User: The target is a bacterial NIF system FeS cluster assembly NifU N-terminal domain-containing protein.

Target sequence: MDLYSDSILDHYKHPHHSGVLKKYSGRAVEYNPLCGDTIQADILMDQKGKIKDIGFIGSGCAISQAAMSLLSDWLIGKTSSEIQAWNTEDMIGLLHVPISQGRSTCATLGLAAVKHAVNKRA

Starting minibinder, the first template: SKNEGKTLVINIMEDYEGLLYLIIFLVKDGKSELLYVDKEVDKDNPKELKKMKRKIKKAIKIAKKKKLKVIVKDPFGVLQ

Predicted starting complex, target first:
Amino acid sequence: MDLYSDSILDHYKHPHHSGVLKKYSGRAVEYNPLCGDTIQADILMDQKGKIKDIGFIGSGCAISQAAMSLLSDWLIGKTSSEIQAWNTEDMIGLLHVPISQGRSTCATLGLAAVKHAVNKRA
Amino acid sequence: SKNEGKTLVINIMEDYEGLLYLIIFLVKDGKSELLYVDKEVDKDNPKELKKMKRKIKKAIKIAKKKKLKVIVKDPFGVLQ
Repeated sequence: MDLYSDSILDHYKHPHHSGVLKKYSGRAVEYNPLCGDTIQADILMDQKGKIKDIGFIGSGCAISQAAMSLLSDWLIGKTSSEIQAWNTEDMIGLLHVPISQGRSTCATLGLAAVKHAVNKRA
Repeated sequence: SKNEGKTLVINIMEDYEGLLYLIIFLVKDGKSELLYVDKEVDKDNPKELKKMKRKIKKAIKIAKKKKLKVIVKDPFGVLQ
């Protein structure tokens, strides 16, 4: 009866960094027009150019929610270039479970939002 | 036209604690431009829900006047 790993279920039940930030360096929204899923990402960078804080809100499935939570943990302390270097395969690998081709967008929409938020920094 | 191919998306989303957020953005050619994020709204507070409803209705009216396509995502029934 293991449709998801214990890590995914825990992050789905107890999502890390859910909400918006009151203070942020960058903010962006990503939208999947095929299914209507939406994720907004807020980031706060410190003076060293590393992620200090993250906020996510979104609509979507359990995989999308868990992916945002797992990604949020990874993002703390990362630089812009480390974030931009991550690809779909890296993001799916963070989940440690097989992701069907049709679920790939669910797993990666949050990463796209973060990359855009990083590019929209002042 | 300057608004041709643009869609206004009005999306109500919920965080883990059950607080609602109103997010309004434009979509064109697969790219999104964030226009508005409301602050946290308590779905058990009728005054806050009424304010959110008014903001959504105003956004729809403006979008129709500007001939934008409109998508409203309201899974919580705020408009009803």

Expert: All structures and binding outcomes here are predictions, with no measurements behind them.

User: Claim: the M13Q variant is a better binder than the template. Agree or disagree?

Expert: Disagree; it is predicted to bind far worse. The binder's Met13, on its first strand, rests against the target's Thr38, Ile57 and Gly58. With glutamine, no reliable binding arrangement emerges. A polar amide probably suits this largely nonpolar patch poorly, so Met13 stays.

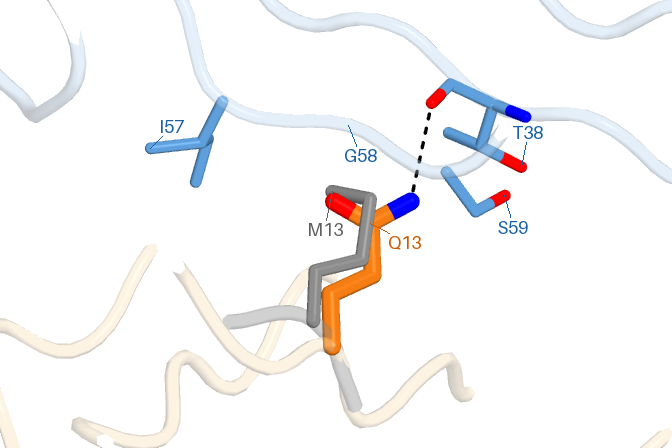
M13Q beside the target's Thr38, Ile57, Gly58 and Ser59, with the old side chain gray, the new one orange and target residues blue. Only one of the repeated predictions is pictured each time, with dashes for its possible hydrogen bonds; some don't hold up in repeat predictions, and the text doesn't count them.

User: Is binding impaired by Y16G?

Expert: Not at all; predicted binding is enhanced. In a binder loop, Tyr16 hydrogen-bonds to the target's His14 and Lys13 backbone and lies against His14 and Pro15. Glycine keeps only the backbone hydrogen bond to the target's Ser18. The contacts don't explain the gain, though glycine may let the loop turn more comfortably. Y16G joins the template.

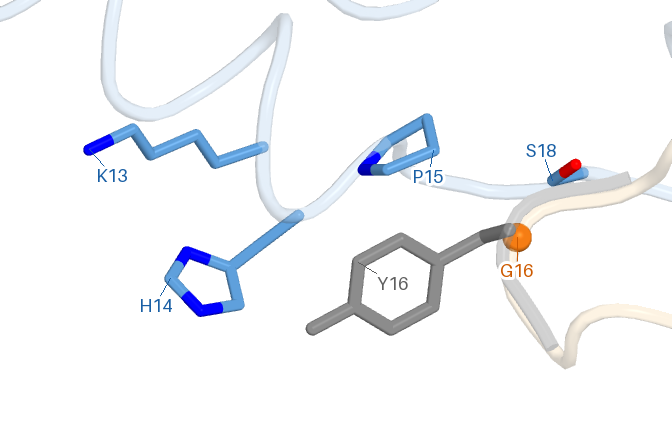
Y16G with the target's Lys13, His14, Pro15 and Ser18.

User: How would binding shift if the binder took on V37T?

Expert: It is predicted to strengthen. Val37, on the binder's third strand, touches the target's Arg27. Threonine preserves that contact and also meets the target's Gln40, forming a hydrogen bond. It has nearly valine's shape but carries a hydroxyl, which plausibly suits these polar neighbours. V37T is carried forward.

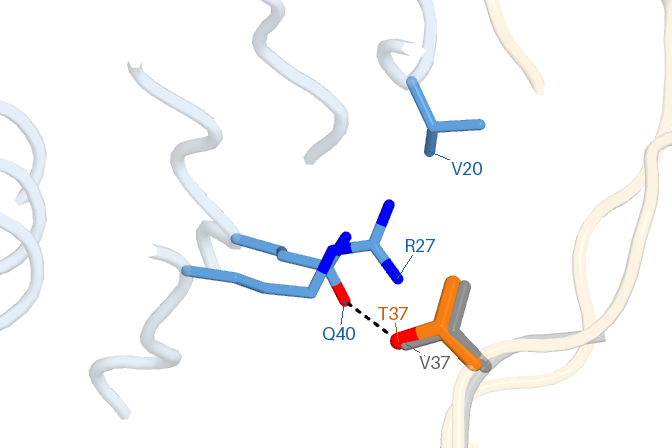
V37T with the target's Val20, Arg27 and Gln40.

User: Could Y21N give the binder a tighter hold on the target?

Expert: No, the modelled hold is much looser. Tyr21, on the binder's second strand, covers the target's Val20 and Ile57, whereas asparagine reaches only Ile57. The binder's Lys39 picks up Val20, but its Met13, Asp15 and Gly16 lose their links to the target's Thr38, Gly19 and Ser18, respectively. A small amide seems a poor replacement for a ring over these hydrophobic residues. Tyr21 stays.

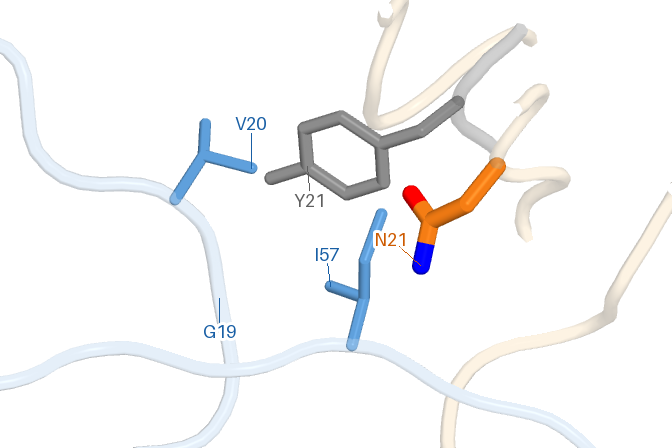
Y21N with the target's Gly19, Val20 and Ile57.

User: Claim: F25V improves on the template. Agree or disagree?

Expert: Disagree; computed binding is far worse. Phe25, also on the binder's second strand, spans the target's Val29, Tyr31 and Thr38, while valine touches only Val29. New contacts elsewhere, including a hydrogen bond from the binder's Ser32 to the target's Tyr31 backbone, don't compensate. Valine is hydrophobic but probably too short to fill the space, and the template keeps Phe25.

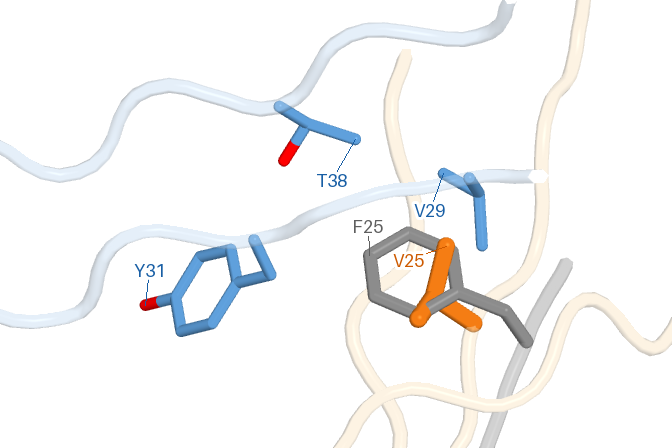
F25V with the target's Val29, Tyr31 and Thr38.

User: Is binding impaired by M13V+F25K?

Expert: Yes, severely, according to the prediction. In the template, Met13 lies against the target's Thr38, Ile57, Gly58 and Ser59, and Phe25 against its Val29, Tyr31 and Thr38. The variant has no dependable placement on the target. Burying lysine's charge where the ring sat could be costly, but this pair alone cannot separate the two effects. Neither substitution is kept.

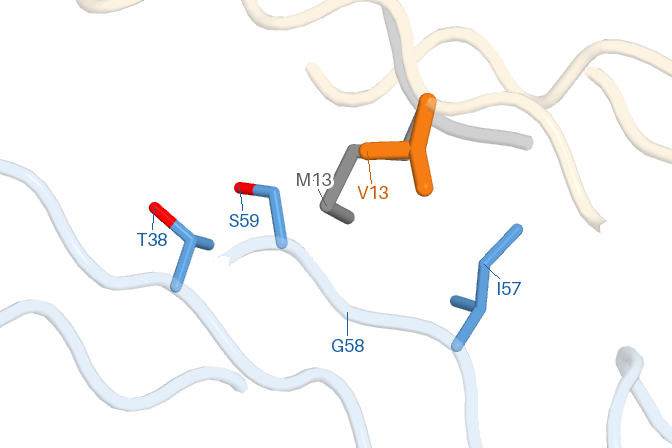
M13V, with the variant overlaid on the template's pose, beside the target's Thr38, Ile57, Gly58 and Ser59.

User: How would binding shift with N11K?

Expert: It would probably not shift, going by the model. Asn11, on the binder's first strand, hydrogen-bonds to the target's Thr38. Lysine does too, while lying against Thr38 and adding hydrogen bonds to the target's Ser59 and Gly36 backbone. However, the binder's Lys73 loses its own bond to that backbone, so the changes may offset each other. Asn11 remains.

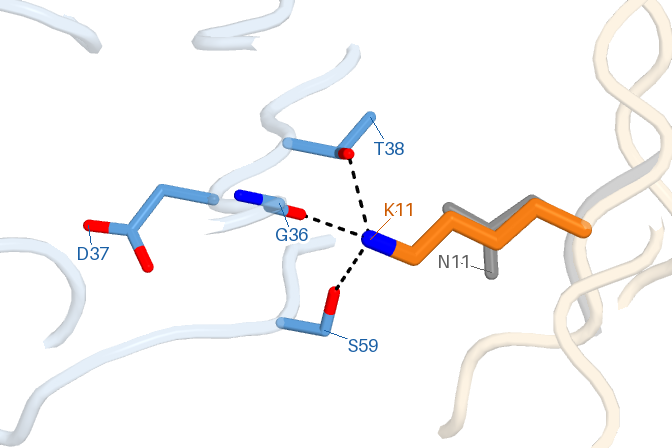
N11K with the target's Gly36, Asp37, Thr38 and Ser59.

User: Could F25S tighten the hold?

Expert: No, a far looser hold is expected. Phenylalanine bridges the target's Val29, Tyr31 and Thr38, and with serine the model cannot settle on a bound position. A small polar side chain presumably leaves that surface uncovered, so the ring stays.

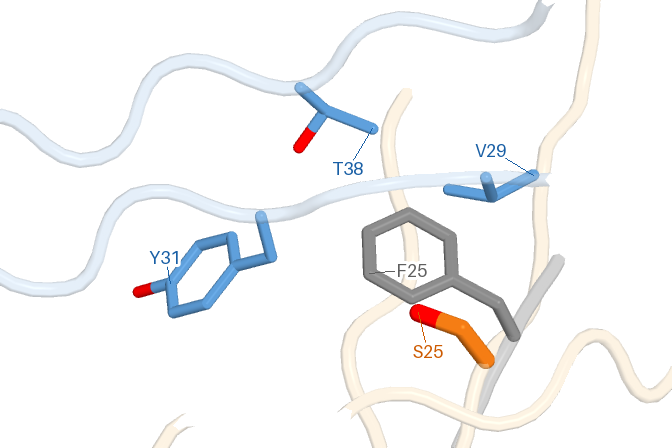
F25S with the target's Val29, Tyr31 and Thr38.

User: Claim: the T37D variant binds better than the template. Agree or disagree?

Expert: Disagree; its predicted binding is much worse. Aspartate still touches the target's Arg27 and forms a salt bridge with it, but gives up threonine's contact and hydrogen bond with the target's Gln40. The binder's Lys73 also loses its bond to the target's Gly36 backbone. Valine and threonine both branch close to the backbone, which suits a strand, and the salt bridge may not repay losing that shape and shedding water from a charge. Thr37 is retained.

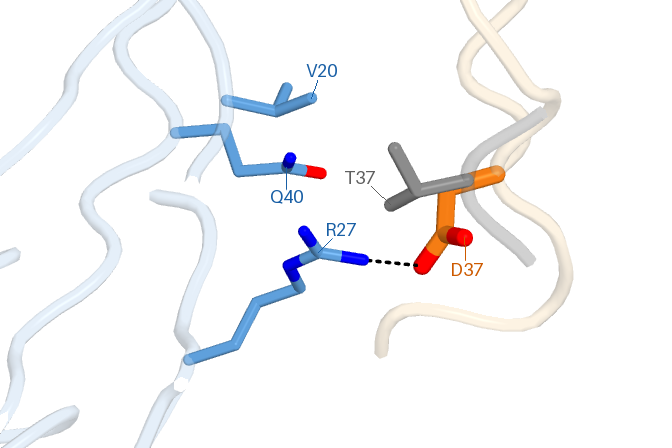
T37D with the target's Val20, Arg27 and Gln40.

User: Is binding impaired by M13V+Y21H?

Expert: No, it is predicted to be preserved. Val13 keeps methionine's contacts with the target's Ile57 and Gly58, though not Thr38 or Ser59. His21 covers the target's Val20 and Ile57 as tyrosine does, suggesting that a ring matters there. Elsewhere, the binder's Thr37 slips off the target's Arg27, and its Lys73 loses the bond to Gly36. With no net gain, the template is unchanged.

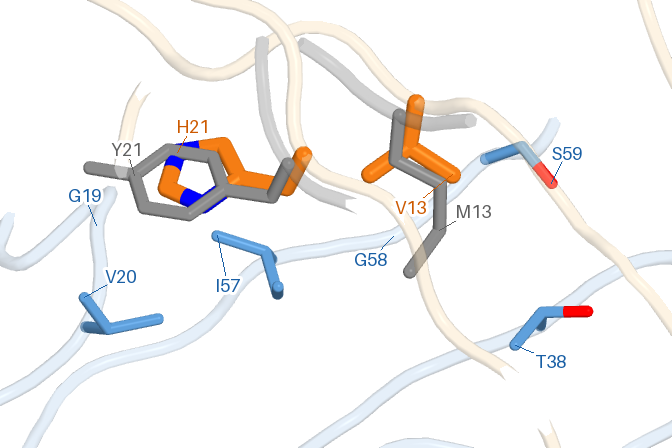
M13V+Y21H with the target's Gly19, Val20, Thr38, Ile57, Gly58 and Ser59.

User: How would binding shift if the binder took on D15R?

Expert: It is expected to weaken sharply. Asp15, at the end of the binder's first strand, sits against the target's Ser18 and Gly19, which arginine merely grazes. The binder's Gly16 loses its hydrogen bond to Ser18, and its Met13 leaves the target's Thr38. The longer, oppositely charged side chain may unsettle the adjoining loop. Asp15 stays.

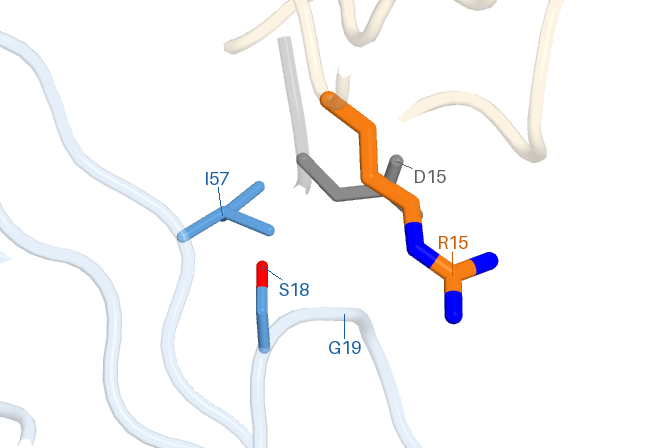
D15R with the target's Ser18, Gly19 and Ile57.

User: Could V27G+L34N give a tighter hold?

Expert: No, the computed hold is far looser. The binder's Val27, on the second strand, touches the target's Tyr31, and its Leu34, on the third, lies across the target's Arg27 and Val29. The variant yields no trustworthy complex. Both substitutions remove hydrophobic surface, and glycine may destabilize the strand, but their shares of the loss are unknown. Both are dropped.

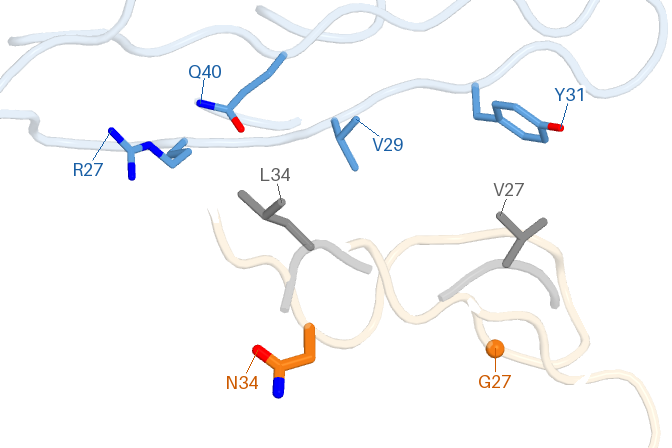
V27G+L34N, overlaid on the template's pose, with the target's Arg27, Val29, Tyr31 and Gln40.

User: Claim: D15E+V27S makes a better binder. Agree or disagree?

Expert: Disagree; it is modelled as a far worse one. Ser27 still touches the target's Tyr31, as valine does. Glu15 trades aspartate's close fit with the target's Ser18 and Gly19 for faint contact with Gly19 and Ile57, and the binder's Gly16 again loses its bond to Ser18. Keeping the negative charge may not be enough at position 15, although the serine could also be responsible. The template takes neither.

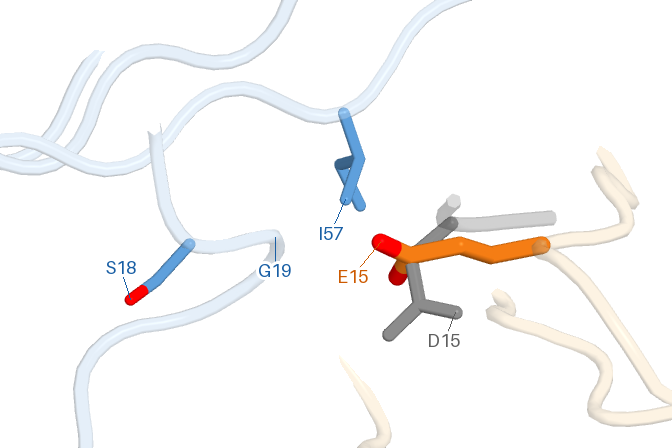
D15E with the target's Ser18, Gly19 and Ile57.

User: Is binding impaired by F25L?

Expert: Yes, heavily, in the prediction. With leucine replacing the ring that meets the target's Val29, Tyr31 and Thr38, no convincing bound arrangement appears. Even a sizeable hydrophobic side chain falls short, which suggests the site needs phenylalanine's flat shape and reach. Phe25 stays.

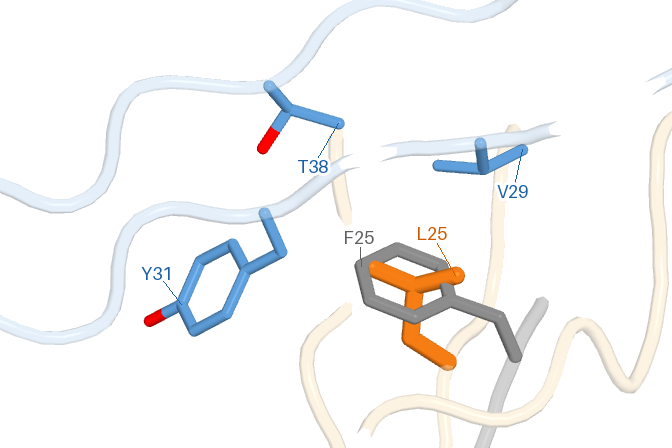
F25L with the target's Val29, Tyr31 and Thr38.

User: How would binding shift with V9F+E40P?

Expert: It would probably strengthen, the model indicates. In the current template, Val9 on the first strand has no consistent target contact, whereas Phe9 reaches the target's Tyr31. Binder loop position 40 makes no lasting contact as either glutamate or proline. The binder's Ser32 gains a hydrogen bond to the target's Val29 backbone, while its Met13 and Lys73 lose their links to the target's Ser59 and Gly36, respectively. Aromatic packing may help, as may a stiffer loop, but neither substitution is tested alone. Both enter the template.

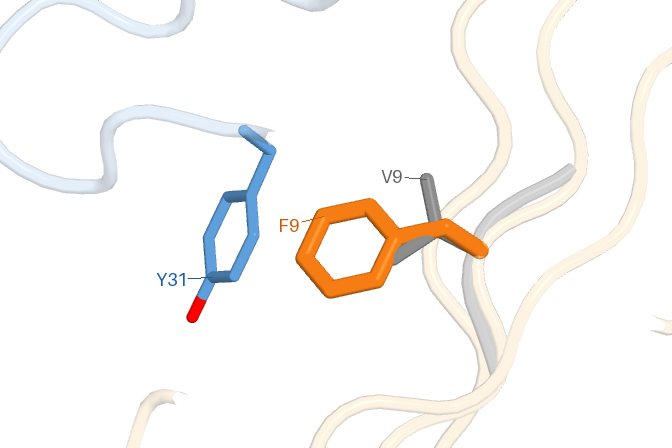
V9F with the target's Tyr31.

User: Could D15T give the binder a tighter hold?

Expert: No, the predicted hold is looser. Threonine leaves the target's Ser18 and Gly19 for Ile57. The binder's Tyr21 gains a hydrogen bond to the target's Gln40, but its Thr37 loses one, and its Met13 and Ile23 come away from the target's Thr38 and Ile57, respectively. Aspartate's fit beside Ser18 and Gly19 seems to help seat the binder, so it is kept.

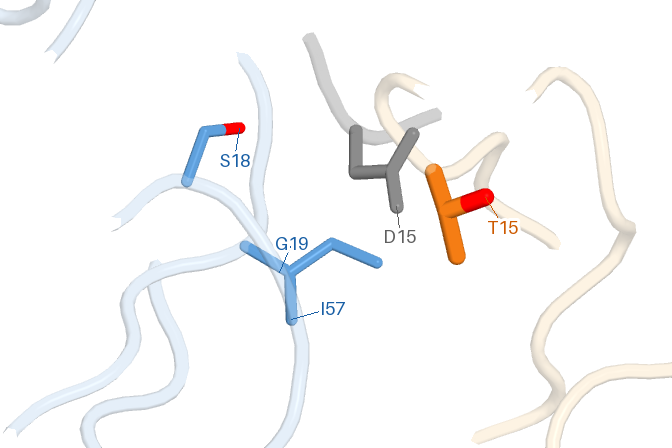
D15T with the target's Ser18, Gly19 and Ile57.

User: Claim: the F9Y+S32E variant outdoes the template. Agree or disagree?

Expert: Disagree; it is expected to bind worse. Tyr9 meets the target's Tyr31 just as phenylalanine does. On the binder's third strand, Ser32 touches the target's Val29 and hydrogen-bonds to its backbone. Glu32 bonds to the Tyr31 backbone instead and spreads across Val29, Glu30 and Tyr31, bringing its negative charge close to the target's Glu30. Repulsion is a plausible cause, though the new tyrosine hydroxyl can't be ruled out. Neither is adopted.

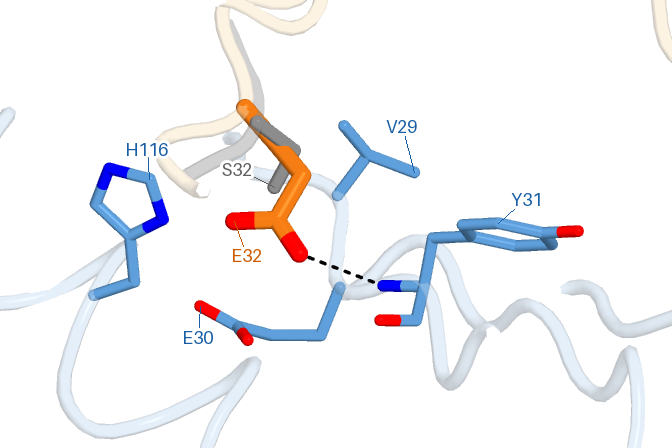
S32E with the target's Val29, Glu30, Tyr31 and His116.

User: Is binding impaired by M13V alone?

Expert: No, computed binding is about the same. Valine keeps the target's Ile57 and Gly58 but loses Thr38. The binder's Glu14 gains a backbone-to-backbone hydrogen bond with Gly58, while its Asp15 and Ile23 lose touch with the target's Gly19 and Ile57, respectively. This tolerance points to lysine as the likelier problem in M13V+F25K. The template keeps Met13.

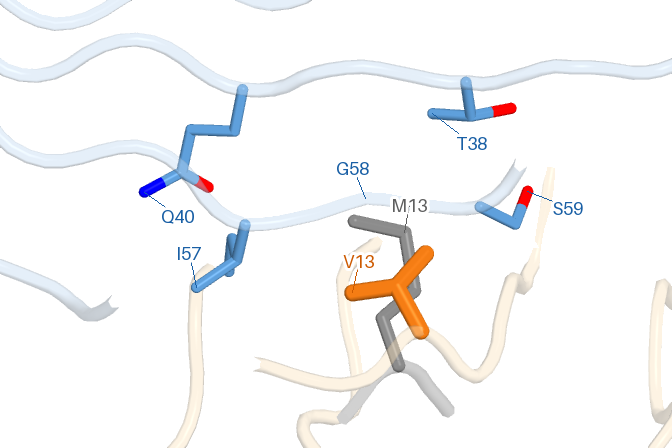
M13V with the target's Thr38, Gln40, Ile57, Gly58 and Ser59.

User: Which design is best overall, and what does this target want from a binder?

Expert: The best carries V9F+Y16G+V37T+E40P. It is predicted to bind far better than the starting design, with a confidently modelled interface.

Final sequence: SKNEGKTLFINIMEDGEGLLYLIIFLVKDGKSELLYTDKPVDKDNPKELKKMKRKIKKAIKIAKKKKLKVIVKDPFGVLQ

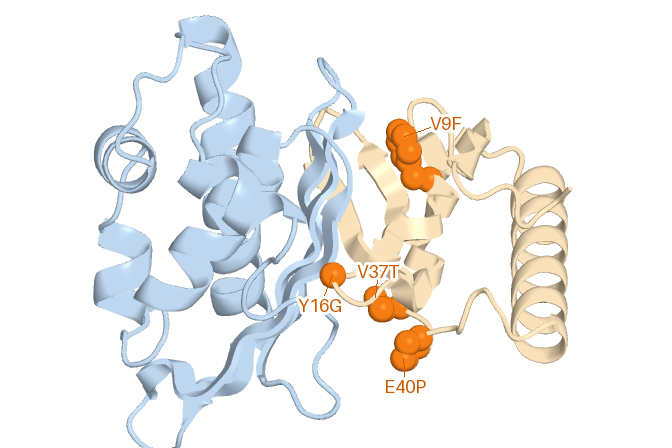
The final complex, with the target pale blue, the binder pale orange and side chains that differ from the start as orange spheres.

The predictions favor binder strands that lay rings and hydrophobic side chains across the target's strands. Phe25 appears essential over the target's Val29, Tyr31 and Thr38, since valine, leucine and serine all fare far worse. Binder position 21 favors a ring over the target's Val20 and Ile57, and position 13 a nonpolar side chain, methionine or valine, against Ile57 and Gly58. The binder's Phe9 meets the target's Tyr31, its Ile23 meets Gln40 and Ile57, and its Leu34 meets Arg27 and Val29, though their individual contributions are not established.

Around these, the predictions favor compact binder residues: Asp15 and Gly16 by the target's Ser18 and Gly19, and Thr37 by its Arg27 and Gln40. They argue against amides at binder positions 13 and 21, arginine or threonine at 15, aspartate at 37 and, more tentatively, a negative charge at 32 beside the target's Glu30. Extra hydrogen bonds or a salt bridge do not by themselves improve predicted binding; the fit of each side chain seems to matter more.